# Side-chain edits in a nanobody directed at an MmcQ/YjbR family protein

The target is a predicted DNA-binding protein of the MmcQ/YjbR family from *Nocardiopsis flavescens*, possibly a single domain of it. Its site poses a mixed chemical problem: aromatic and aliphatic side chains lie beside charged and polar groups, and a binder must cover the former without stranding the latter away from water. The binder is a 113-residue nanobody, numbered sequentially, as is the target. All structures and binding effects are computed and await experimental confirmation.

Target sequence: MKPTRFIDAALWFPEAVETEPFGPGTLVYKVCDRMFALLWAGDDPAANLKCDPLHALELRDRFTGVTPGYHMNKDHWNTVALDGTVPGDEVLEMLRDSYVLVARGLRRADRERVLAVLGDDLPESG

Starting nanobody: QVQLVESGGGLVQPGRSLRLSCAASGYDLDGFEIAWYRQAPGKQRELVASIDDDDKTTYADSVKGRFTISRDNGKNTVYLQMNSLKPEDTAVYYCNVAFMDYWGQGTQVTVSS

Predicted structure:
């Protein structure tokens, strides 16, 4: 998946905000001030995505492009290479899963609002 | 851009304790691994301790059992409790997040008789 496709997909989610807390080159995507994705958009692009711990282990076993979260909690985060070794549709599902996991930890009003807007949709599903 | 400010250093006698603070501003670092480094004169900067969002920690062998890293996300702050200080702990101490390619001023720790 190209970094530009990932950026468009991350910003598609309800109330998604892009930030650059460390300067250019590292993009952090948040919902209600909680990070749901981090993107290195330069050479060898990759993303950190939140994941259920057992599913994270399964994804690392299925895809060589999925590794323990770089400088994140390795039980709850994966690093996903954006080099084509992980199919684009799989990346979009992982991104949605990350967003939903983070949204479930929000205060009730915020959680209910954003999940109601999201529904069952994926990025690019139109 | 996030800023990290180190404080709490000083001159102390061997065997004494210090507590360093790393205050973040401009961004909430909840969810990030944060680490303490140190640099003695003429040496390369070395990792001392790290802590992730779930309080999982790592320590350099030279400080294990003497130093404790902790975090308070409500204050956007990370701490380094340094017990049983030795002269070889003398250094400038820095905190950092791996995605930062810049460093703060640090805080000087000097352990001397």
């Amino acid at each position: 998946m190209k970094p530009t496709r990932f950026i468009d997909a991350a910003l598609w989610f309800p109330e998604a905000v892009e930030t650059e807390p460390f300067g250019p080159g590292t993009l952090v995507y948040k919902v209600c001030d909680r990070m749901f994705a981090l993107l290195w958009a330069g050479d060898d692009p990759a993303a950190n995505l939140k994941c259920d711990p057992l599913h994270a282990l399964e994804l690392r076993d299925r895809f060589t492009g999925v590794t323990p979260g770089y400088h994140m909690n390795k039980d709850h985060w994966n690093t996903v290479a954006l080099d084509g070794t992980v199919p684009g549709d799989e990346v979009l599902e992982m991104l949605r899963d990350s967003y939903v996991l983070v949204a479930r930890g929000l205060r009730r009003a915020d959680r209910e609002r954003v999940l109601a807007v999201l529904g069952d949709d994926l990025p690019e599903s139109g | 851009q996030v800023q990290l400010v180190e404080s709490g250093g000083g001159l102390v006698q061997p065997g004494r304790s210090l507590r360093l603070s790393c205050a973040a501003s401009g961004y909430d670092l909840d969810g990030f691994e944060i680490a303490w480094y140190r640099q003695a004169p003429g040496k390369q900067r070395e990792l001392v301790a790290s802590i992730d969002d779930d309080d999982k920690t790592t320590y350099a062998d030279s400080v294990k059992g003497r130093f404790t890293i902790s975090r308070d996300n409500g204050k956007n702050t990370v701490y380094l409790q340094m017990n049983s200080l030795k002269p070889e702990d003398t250094a400038v101490y820095y905190c950092n997040v791996a995605f930062m390619d810049y460093w703060g001023q640090g805080t000087q720790v000097t352990v001397s008789s």

Initially, the binder's CDR1 and CDR3 loops gather around target Phe22, while CDR2 lies against target Asn73. Each variant is built on the best design so far, called the reference, and is compared with it.

## Asp54 to Tyr and Phe99 to Thr

The edits under evaluation are Asp54 to Tyr in CDR2 and Phe99 to Thr in CDR3, and the result is a tighter predicted binder. Asp54 only grazes target Asn73 and His76, whereas Tyr rests against both and hydrogen-bonds to target Lys50. Thr99 keeps target Phe22 and Trp40 but gives up the old ring's contacts with Leu38, Tyr70 and His71. Binder Lys56 also loses its salt bridge to target Asp75. The longer reach at 54 plausibly helps, although the edits are not separated here. This variant becomes the reference.

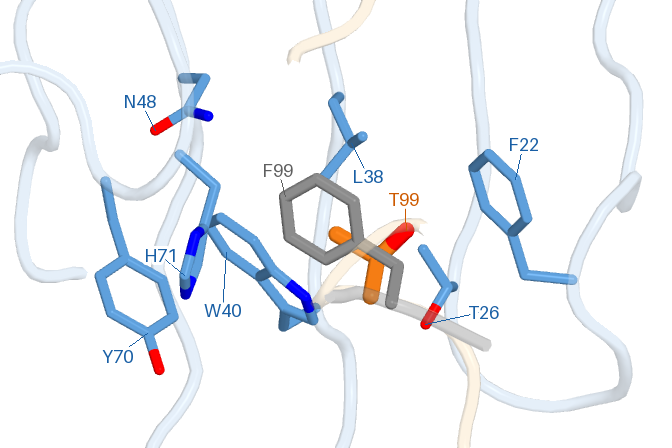
Phe99 to Thr near target Phe22, Leu38, Trp40 and His71, with the old side chain gray, the new one orange and target residues blue. Dashes in these pictures mark polar contacts in a single prediction; the discussion ignores those that don't recur across predictions.

## Phe32 to Leu and Thr99 to Ile

If Phe32 to Leu and Thr99 to Ile are applied, predicted binding stays about level. In CDR1, the smaller Leu32 retains target Phe22 but no longer reaches Val28 or Met35. Ile99 leaves target Phe22, keeps Trp40 and adds Leu38, His71 and Met72, while binder Tyr27 loses its hydrogen bond to target Thr19. Gains and losses may cancel. The reference is unchanged.

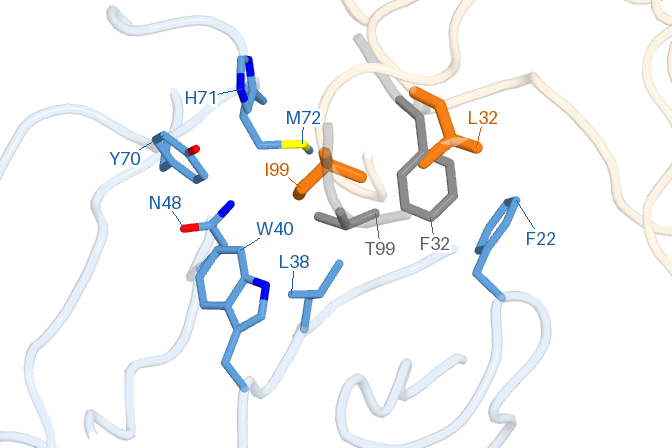
Thr99 to Ile and Phe32 to Leu, with target Phe22, Leu38, Trp40, His71 and Met72.

## Leu29 to Gly and Ala98 to Phe

The computation for Leu29 to Gly with Ala98 to Phe gives weaker binding. Ala98 touches only target His71; Phe adds Phe22, Leu38, Trp40 and a backbone hydrogen bond to His71. However, Gly29 forfeits the leucine's contact with target Phe22, and binder Tyr27 leaves target Thr19 and Pro21. A loosened CDR1 may outweigh the added aromatic surface, even with a new salt bridge from binder Asp28 to target Lys30. Neither edit is kept.

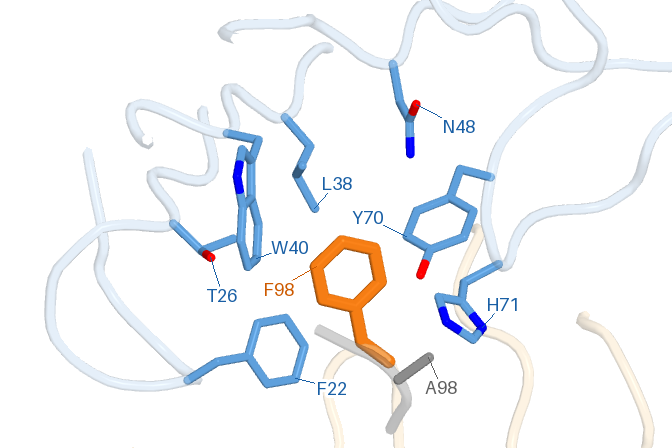
Ala98 to Phe, with target Phe22, Leu38, Trp40 and His71.

## Phe32 to Tyr and Thr99 to Asn

The Phe32 to Tyr, Thr99 to Asn variant is predicted to be strongly detrimental and is discarded. It yields no reliable complex, so its contacts are unknown. In the reference, Phe32 lies against target Phe22, Val28 and Met35, and Thr99 against target Phe22 and Trp40. Both edits add polarity to these nonpolar surroundings, and either could be responsible.

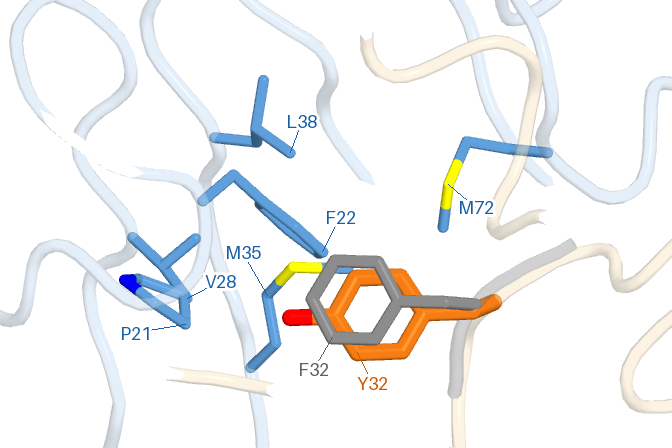
Phe32 to Tyr, with target Phe22, Val28, Met35 and Leu38.

## Tyr27 to Trp and Asp53 to Phe

The variant carrying Tyr27 to Trp and Asp53 to Phe is expected to bind far less strongly. Tyr27 had hydrogen-bonded to target Thr19 and Lys30, and Asp53 to target Trp77 and the Asn73 backbone. Trp is bulkier and lacks the hydroxyl, and Phe cannot replace a carboxylate's bonds. The variant cannot be placed with certainty, so these explanations remain inferences. The reference stands.

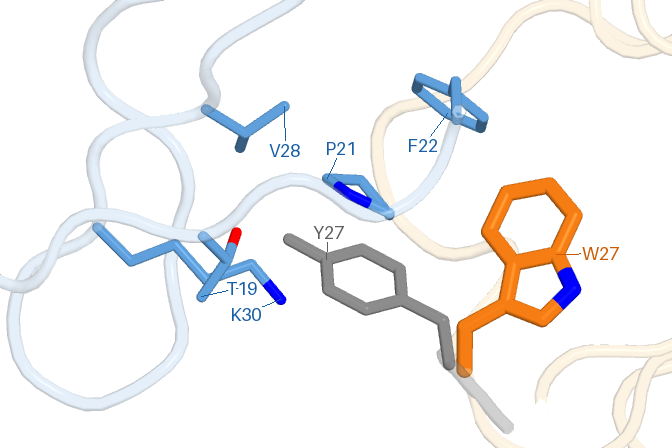
Tyr27 to Trp, laid onto the earlier design's pose, with target Thr19, Pro21 and Lys30.

## Asp55 to Gly

With Asp55 to Gly in place, the target is predicted to be engaged less well. Neither residue makes a lasting target contact, but neighboring binder Asp53 loses its hydrogen bonds to target Asn73 and Trp77, and binder Thr99 leaves target Phe22. Glycine may make CDR2 too flexible to hold Asp53 in position. Asp55 is retained.

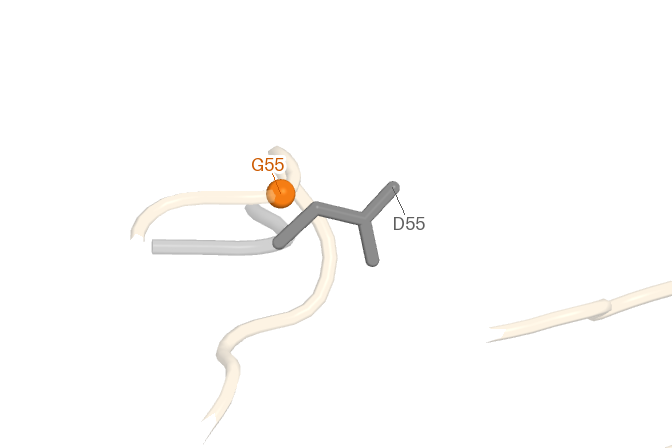
Asp55 to Gly, with no target residue close enough to be drawn.

## Leu29 to Phe and Tyr54 to Glu

Here the edits are Leu29 to Phe and Tyr54 to Glu, and the modelled result is a much looser binder, with no dependable binding geometry. Phe could crowd the space that Leu29 fills beside target Phe22. Glu might in principle pair with target Lys50, but it replaces a ring lying on Asn73 and His76 with a charge that is costly to shield from water. The cause is unresolved, and both edits are dropped.

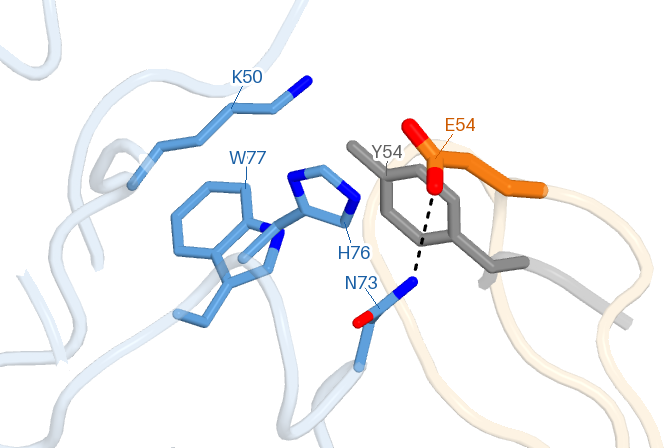
Tyr54 to Glu, with target Lys50, Asn73, His76 and Trp77.

## Phe32 to Tyr and Tyr54 to Val

If Phe32 to Tyr is combined with Tyr54 to Val, predicted binding falls sharply, and no trustworthy arrangement emerges. Val is probably too short to span target Lys50, Asn73 and His76. Tyr32 has now accompanied a large loss with different partners, which casts suspicion on a hydroxyl near target Val28 and Met35 without isolating it. The reference is retained.

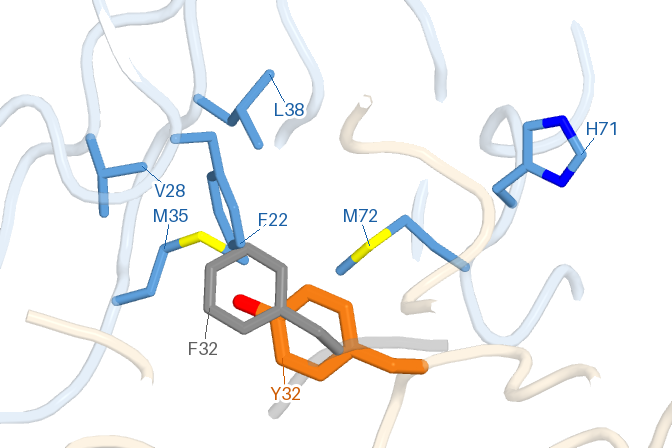
Phe32 to Tyr, with target Phe22, Val28, Met35 and Leu38.

## Met100 to Val

For Met100 to Val alone, the computation gives tighter binding. Val keeps the methionine's contact with target Phe22 and adds Thr26. Next door, binder Thr99 leaves target Phe22 but hydrogen-bonds to the target's His71 backbone and, through its own backbone, to Trp40. Binder Phe32 also reaches target Leu38. A compact, branched side chain may seat CDR3 better than flexible Met does. This variant becomes the reference.

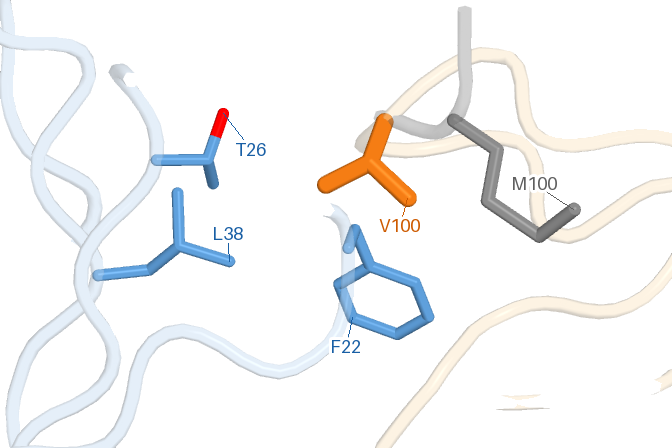
Met100 to Val, with target Phe22, Thr26 and Leu38.

## Tyr54 to Met

The Tyr54 to Met variant is predicted to be essentially neutral. Met gives up both the hydrogen bond and the packing with target Lys50, yet still lies against Asn73 and His76. Binder Thr99 also loses its bond to target Trp40. Covering target Asn73 and His76 with a long, uncharged side chain therefore seems to matter more than bonding to Lys50. Tyr54 stays in the reference.

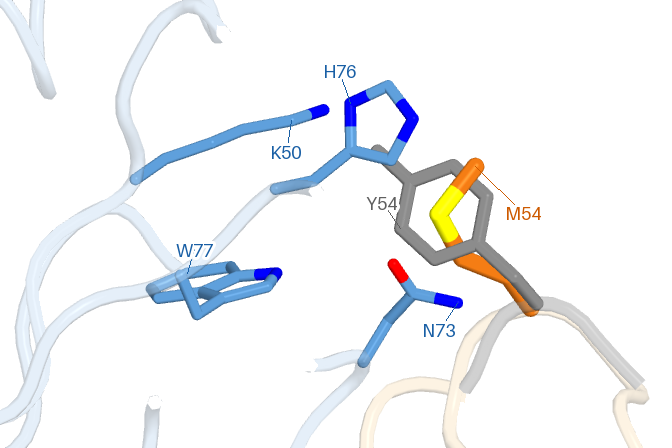
Tyr54 to Met, with target Lys50, Asn73 and His76.

## Tyr54 to Asp and Thr99 to Ile

The variant with Tyr54 to Asp and Thr99 to Ile is expected to bind less strongly. Asp54 hydrogen-bonds to target Asn73 but misses Lys50 and His76, and binder Asp52 loses its own hold on target Asn73. Ile99 trades the threonine's hydrogen bonds for added packing on target His71 and Met72. Since Ile99 appeared earlier in a neutral pair, the shortened residue 54 is the likelier cause. Neither edit is carried forward.

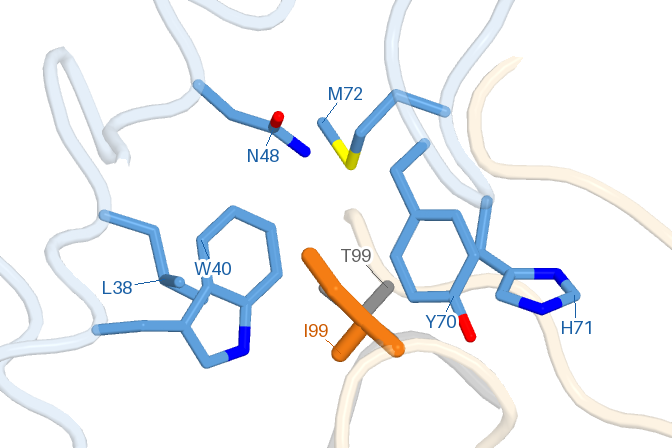
Thr99 to Ile, with target Leu38, Trp40, His71 and Met72.

## Asp30 to Arg and Gly31 to Asp

With Asp30 to Arg and Gly31 to Asp in CDR1, the target is predicted to be engaged better. Previously, Asp30 made no stable contact and Gly31 only brushed target Met35 and Met72. Asp31 now forms a salt bridge with target Arg34, hydrogen-bonds to the Met35 backbone and packs against that residue. Arg30 rests on target Arg34 despite their like charges. Moving the carboxylate one position along appears to align it with polar partners, although the edits are not separated and some contacts with target Leu38 and Trp40 lapse. Both enter the reference.

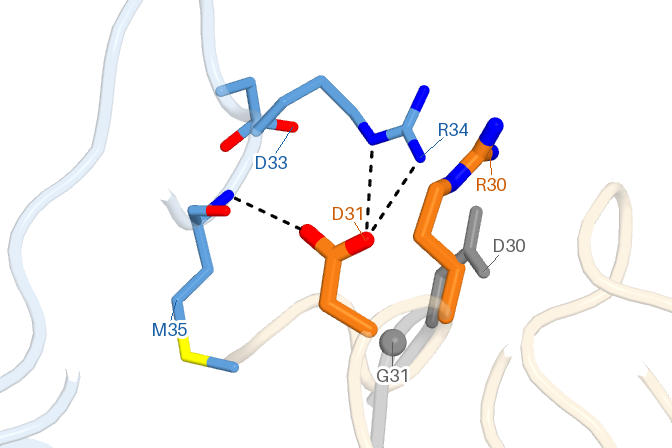
Gly31 to Asp and Asp30 to Arg, with target Asp33, Arg34 and Met35.

## Tyr54 to Asp and Ala98 to Pro

The pair evaluated is Tyr54 to Asp and Ala98 to Pro, and it gives a looser predicted binder. Pro98 touches target His71 as Ala does, whereas Asp54 keeps only target Asn73, losing Lys50 and His76. This again suggests a cost to shortening residue 54, though proline's constraint on the CDR3 backbone may contribute. The variant is set aside.

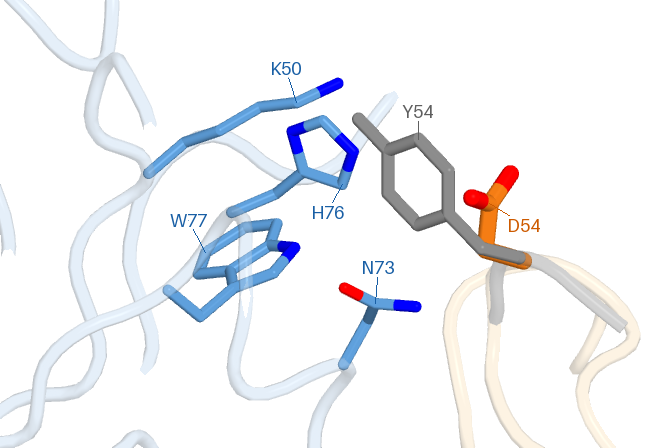
Tyr54 to Asp, with target Lys50, Asn73 and His76.

## Asp31 to Pro

If Asp31 to Pro is applied, predicted binding goes down. Pro still touches target Met35 but forms neither the backbone hydrogen bond nor the salt bridge with Arg34. Binder Arg30 now sits close to that arginine without a compensating carboxylate, and binder Leu29 and Phe32 lose target Phe22 and Val28, respectively. The result supports a role for Asp31, although proline may also distort the loop. Asp31 is kept.

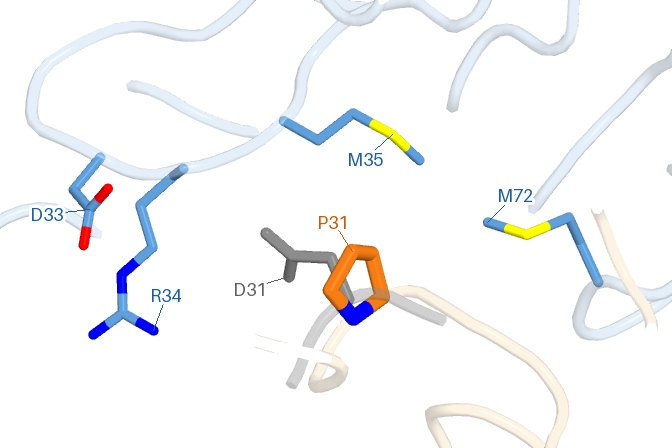
Asp31 to Pro, with target Asp33, Arg34 and Met35.

## Tyr54 to Thr

The computation for Tyr54 to Thr gives weaker binding. Thr hydrogen-bonds to target Asn73 but reaches neither Lys50 nor His76, and binder Asp53 slips off target Met72. This single edit, compared with the neutral Met substitution, suggests that a local hydrogen bond cannot replace the coverage of a longer side chain. Tyr54 remains.

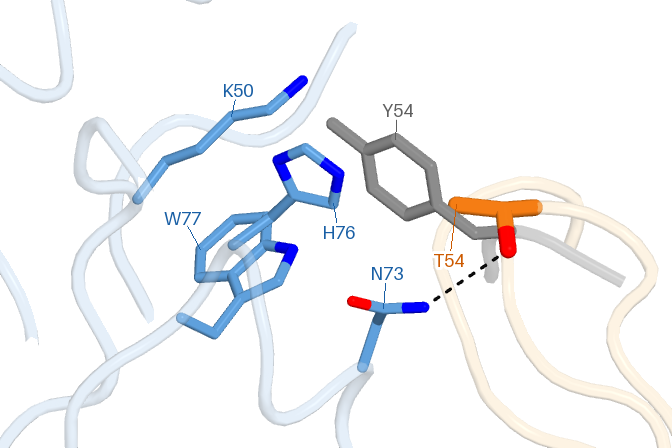
Tyr54 to Thr, with target Lys50, Asn73 and His76.

## Lys56 to Gln

The Lys56 to Gln variant is predicted to be inconsequential. Both side chains merely skim target Asn73 from the edge of CDR2. The starting design's salt bridge to target Asp75 is already absent, so removing the charge presumably costs little. The reference keeps Lys56.

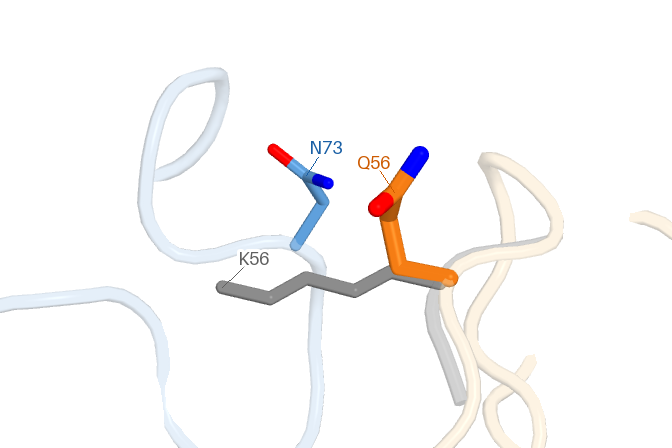
Lys56 to Gln, beside target Asn73.

## Leu29 to Met and Asp52 to Gln

The variant with Leu29 to Met and Asp52 to Gln is expected to bind far less strongly. Met29 preserves the contact with target Phe22, but Gln52 abandons the aspartate's hydrogen bond and packing with target Asn73 and touches Lys74 instead. Binder Tyr27 also loses target Thr19. The longer Gln may fit poorly where short Asp anchors CDR2, but a shift of CDR1 caused by Met cannot be excluded. Both edits are rejected.

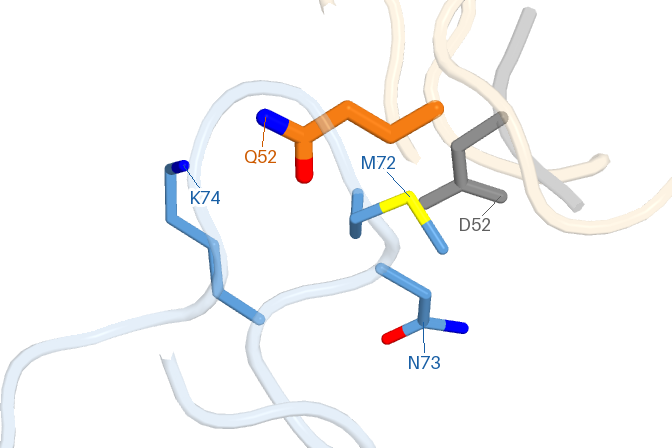
Asp52 to Gln, with target Met72, Asn73 and Lys74.

## Asp28 to Phe and Tyr102 to His

With Asp28 to Phe and Tyr102 to His in place, modelled engagement of the target is worse. Phe28 packs on target Asp33, removing a close approach of like charges, and His102 in CDR3 touches target Phe22 as Tyr does. However, binder Tyr27 loses target Thr19 and Pro21. Its displacement may outweigh the electrostatic relief, though the contacts do not reveal which edit is responsible. The reference is unchanged.

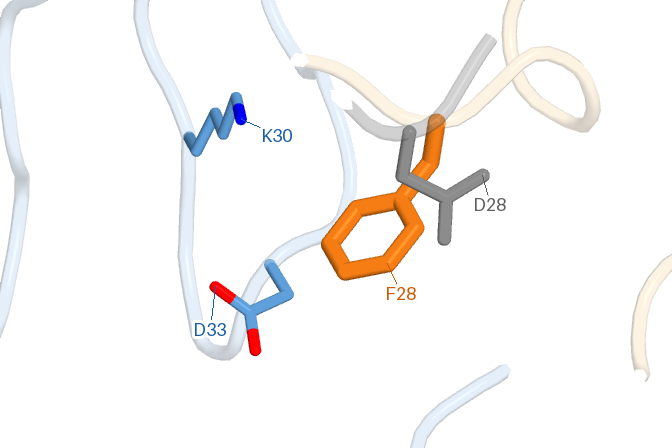
Asp28 to Phe, with target Lys30 and Asp33.

## Final design and requirements of the site

The best design carries Asp30 to Arg, Gly31 to Asp, Asp54 to Tyr, Phe99 to Thr and Met100 to Val. It is predicted to bind far better than the starting nanobody, with a confidently modelled interface.

Final sequence: QVQLVESGGGLVQPGRSLRLSCAASGYDLRDFEIAWYRQAPGKQRELVASIDDYDKTTYADSVKGRFTISRDNGKNTVYLQMNSLKPEDTAVYYCNVATVDYWGQGTQVTVSS

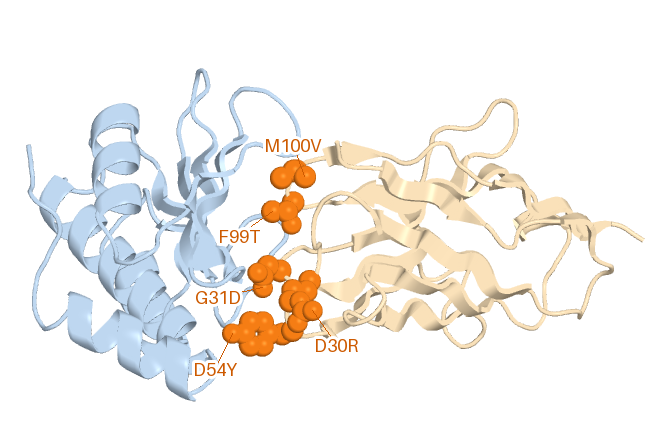
The whole final complex, with the target pale blue, the binder pale orange and side chains that differ from the start as orange spheres.

The predictions favor a nonpolar collar around target Phe22, formed by binder Val2, Tyr27, Leu29, Phe32, Val100 and Tyr102, with compact Val preferred to Met at 100. Small Ala98 and Thr99 suffice beside target His71. Polar residues appear most useful where they have definite partners: binder Tyr27 with target Thr19, binder Asp31 with target Arg34 and the Met35 backbone, and binder Asp52 and Asp53 with target Asn73 and Trp77. Binder position 54 favors a long, uncharged side chain, Tyr or Met, that reaches target His76, while position 56 tolerates loss of its charge.

The predictions disfavor short residues at 54, proline at 31 and glycine at 55, even though residue 55 makes no lasting target contact. On the weaker evidence of paired edits, they also discourage Tyr at 32, replacing Leu29, and enlarging residues 27, 52 or 53. Added contacts are best judged by whether these existing anchors survive them.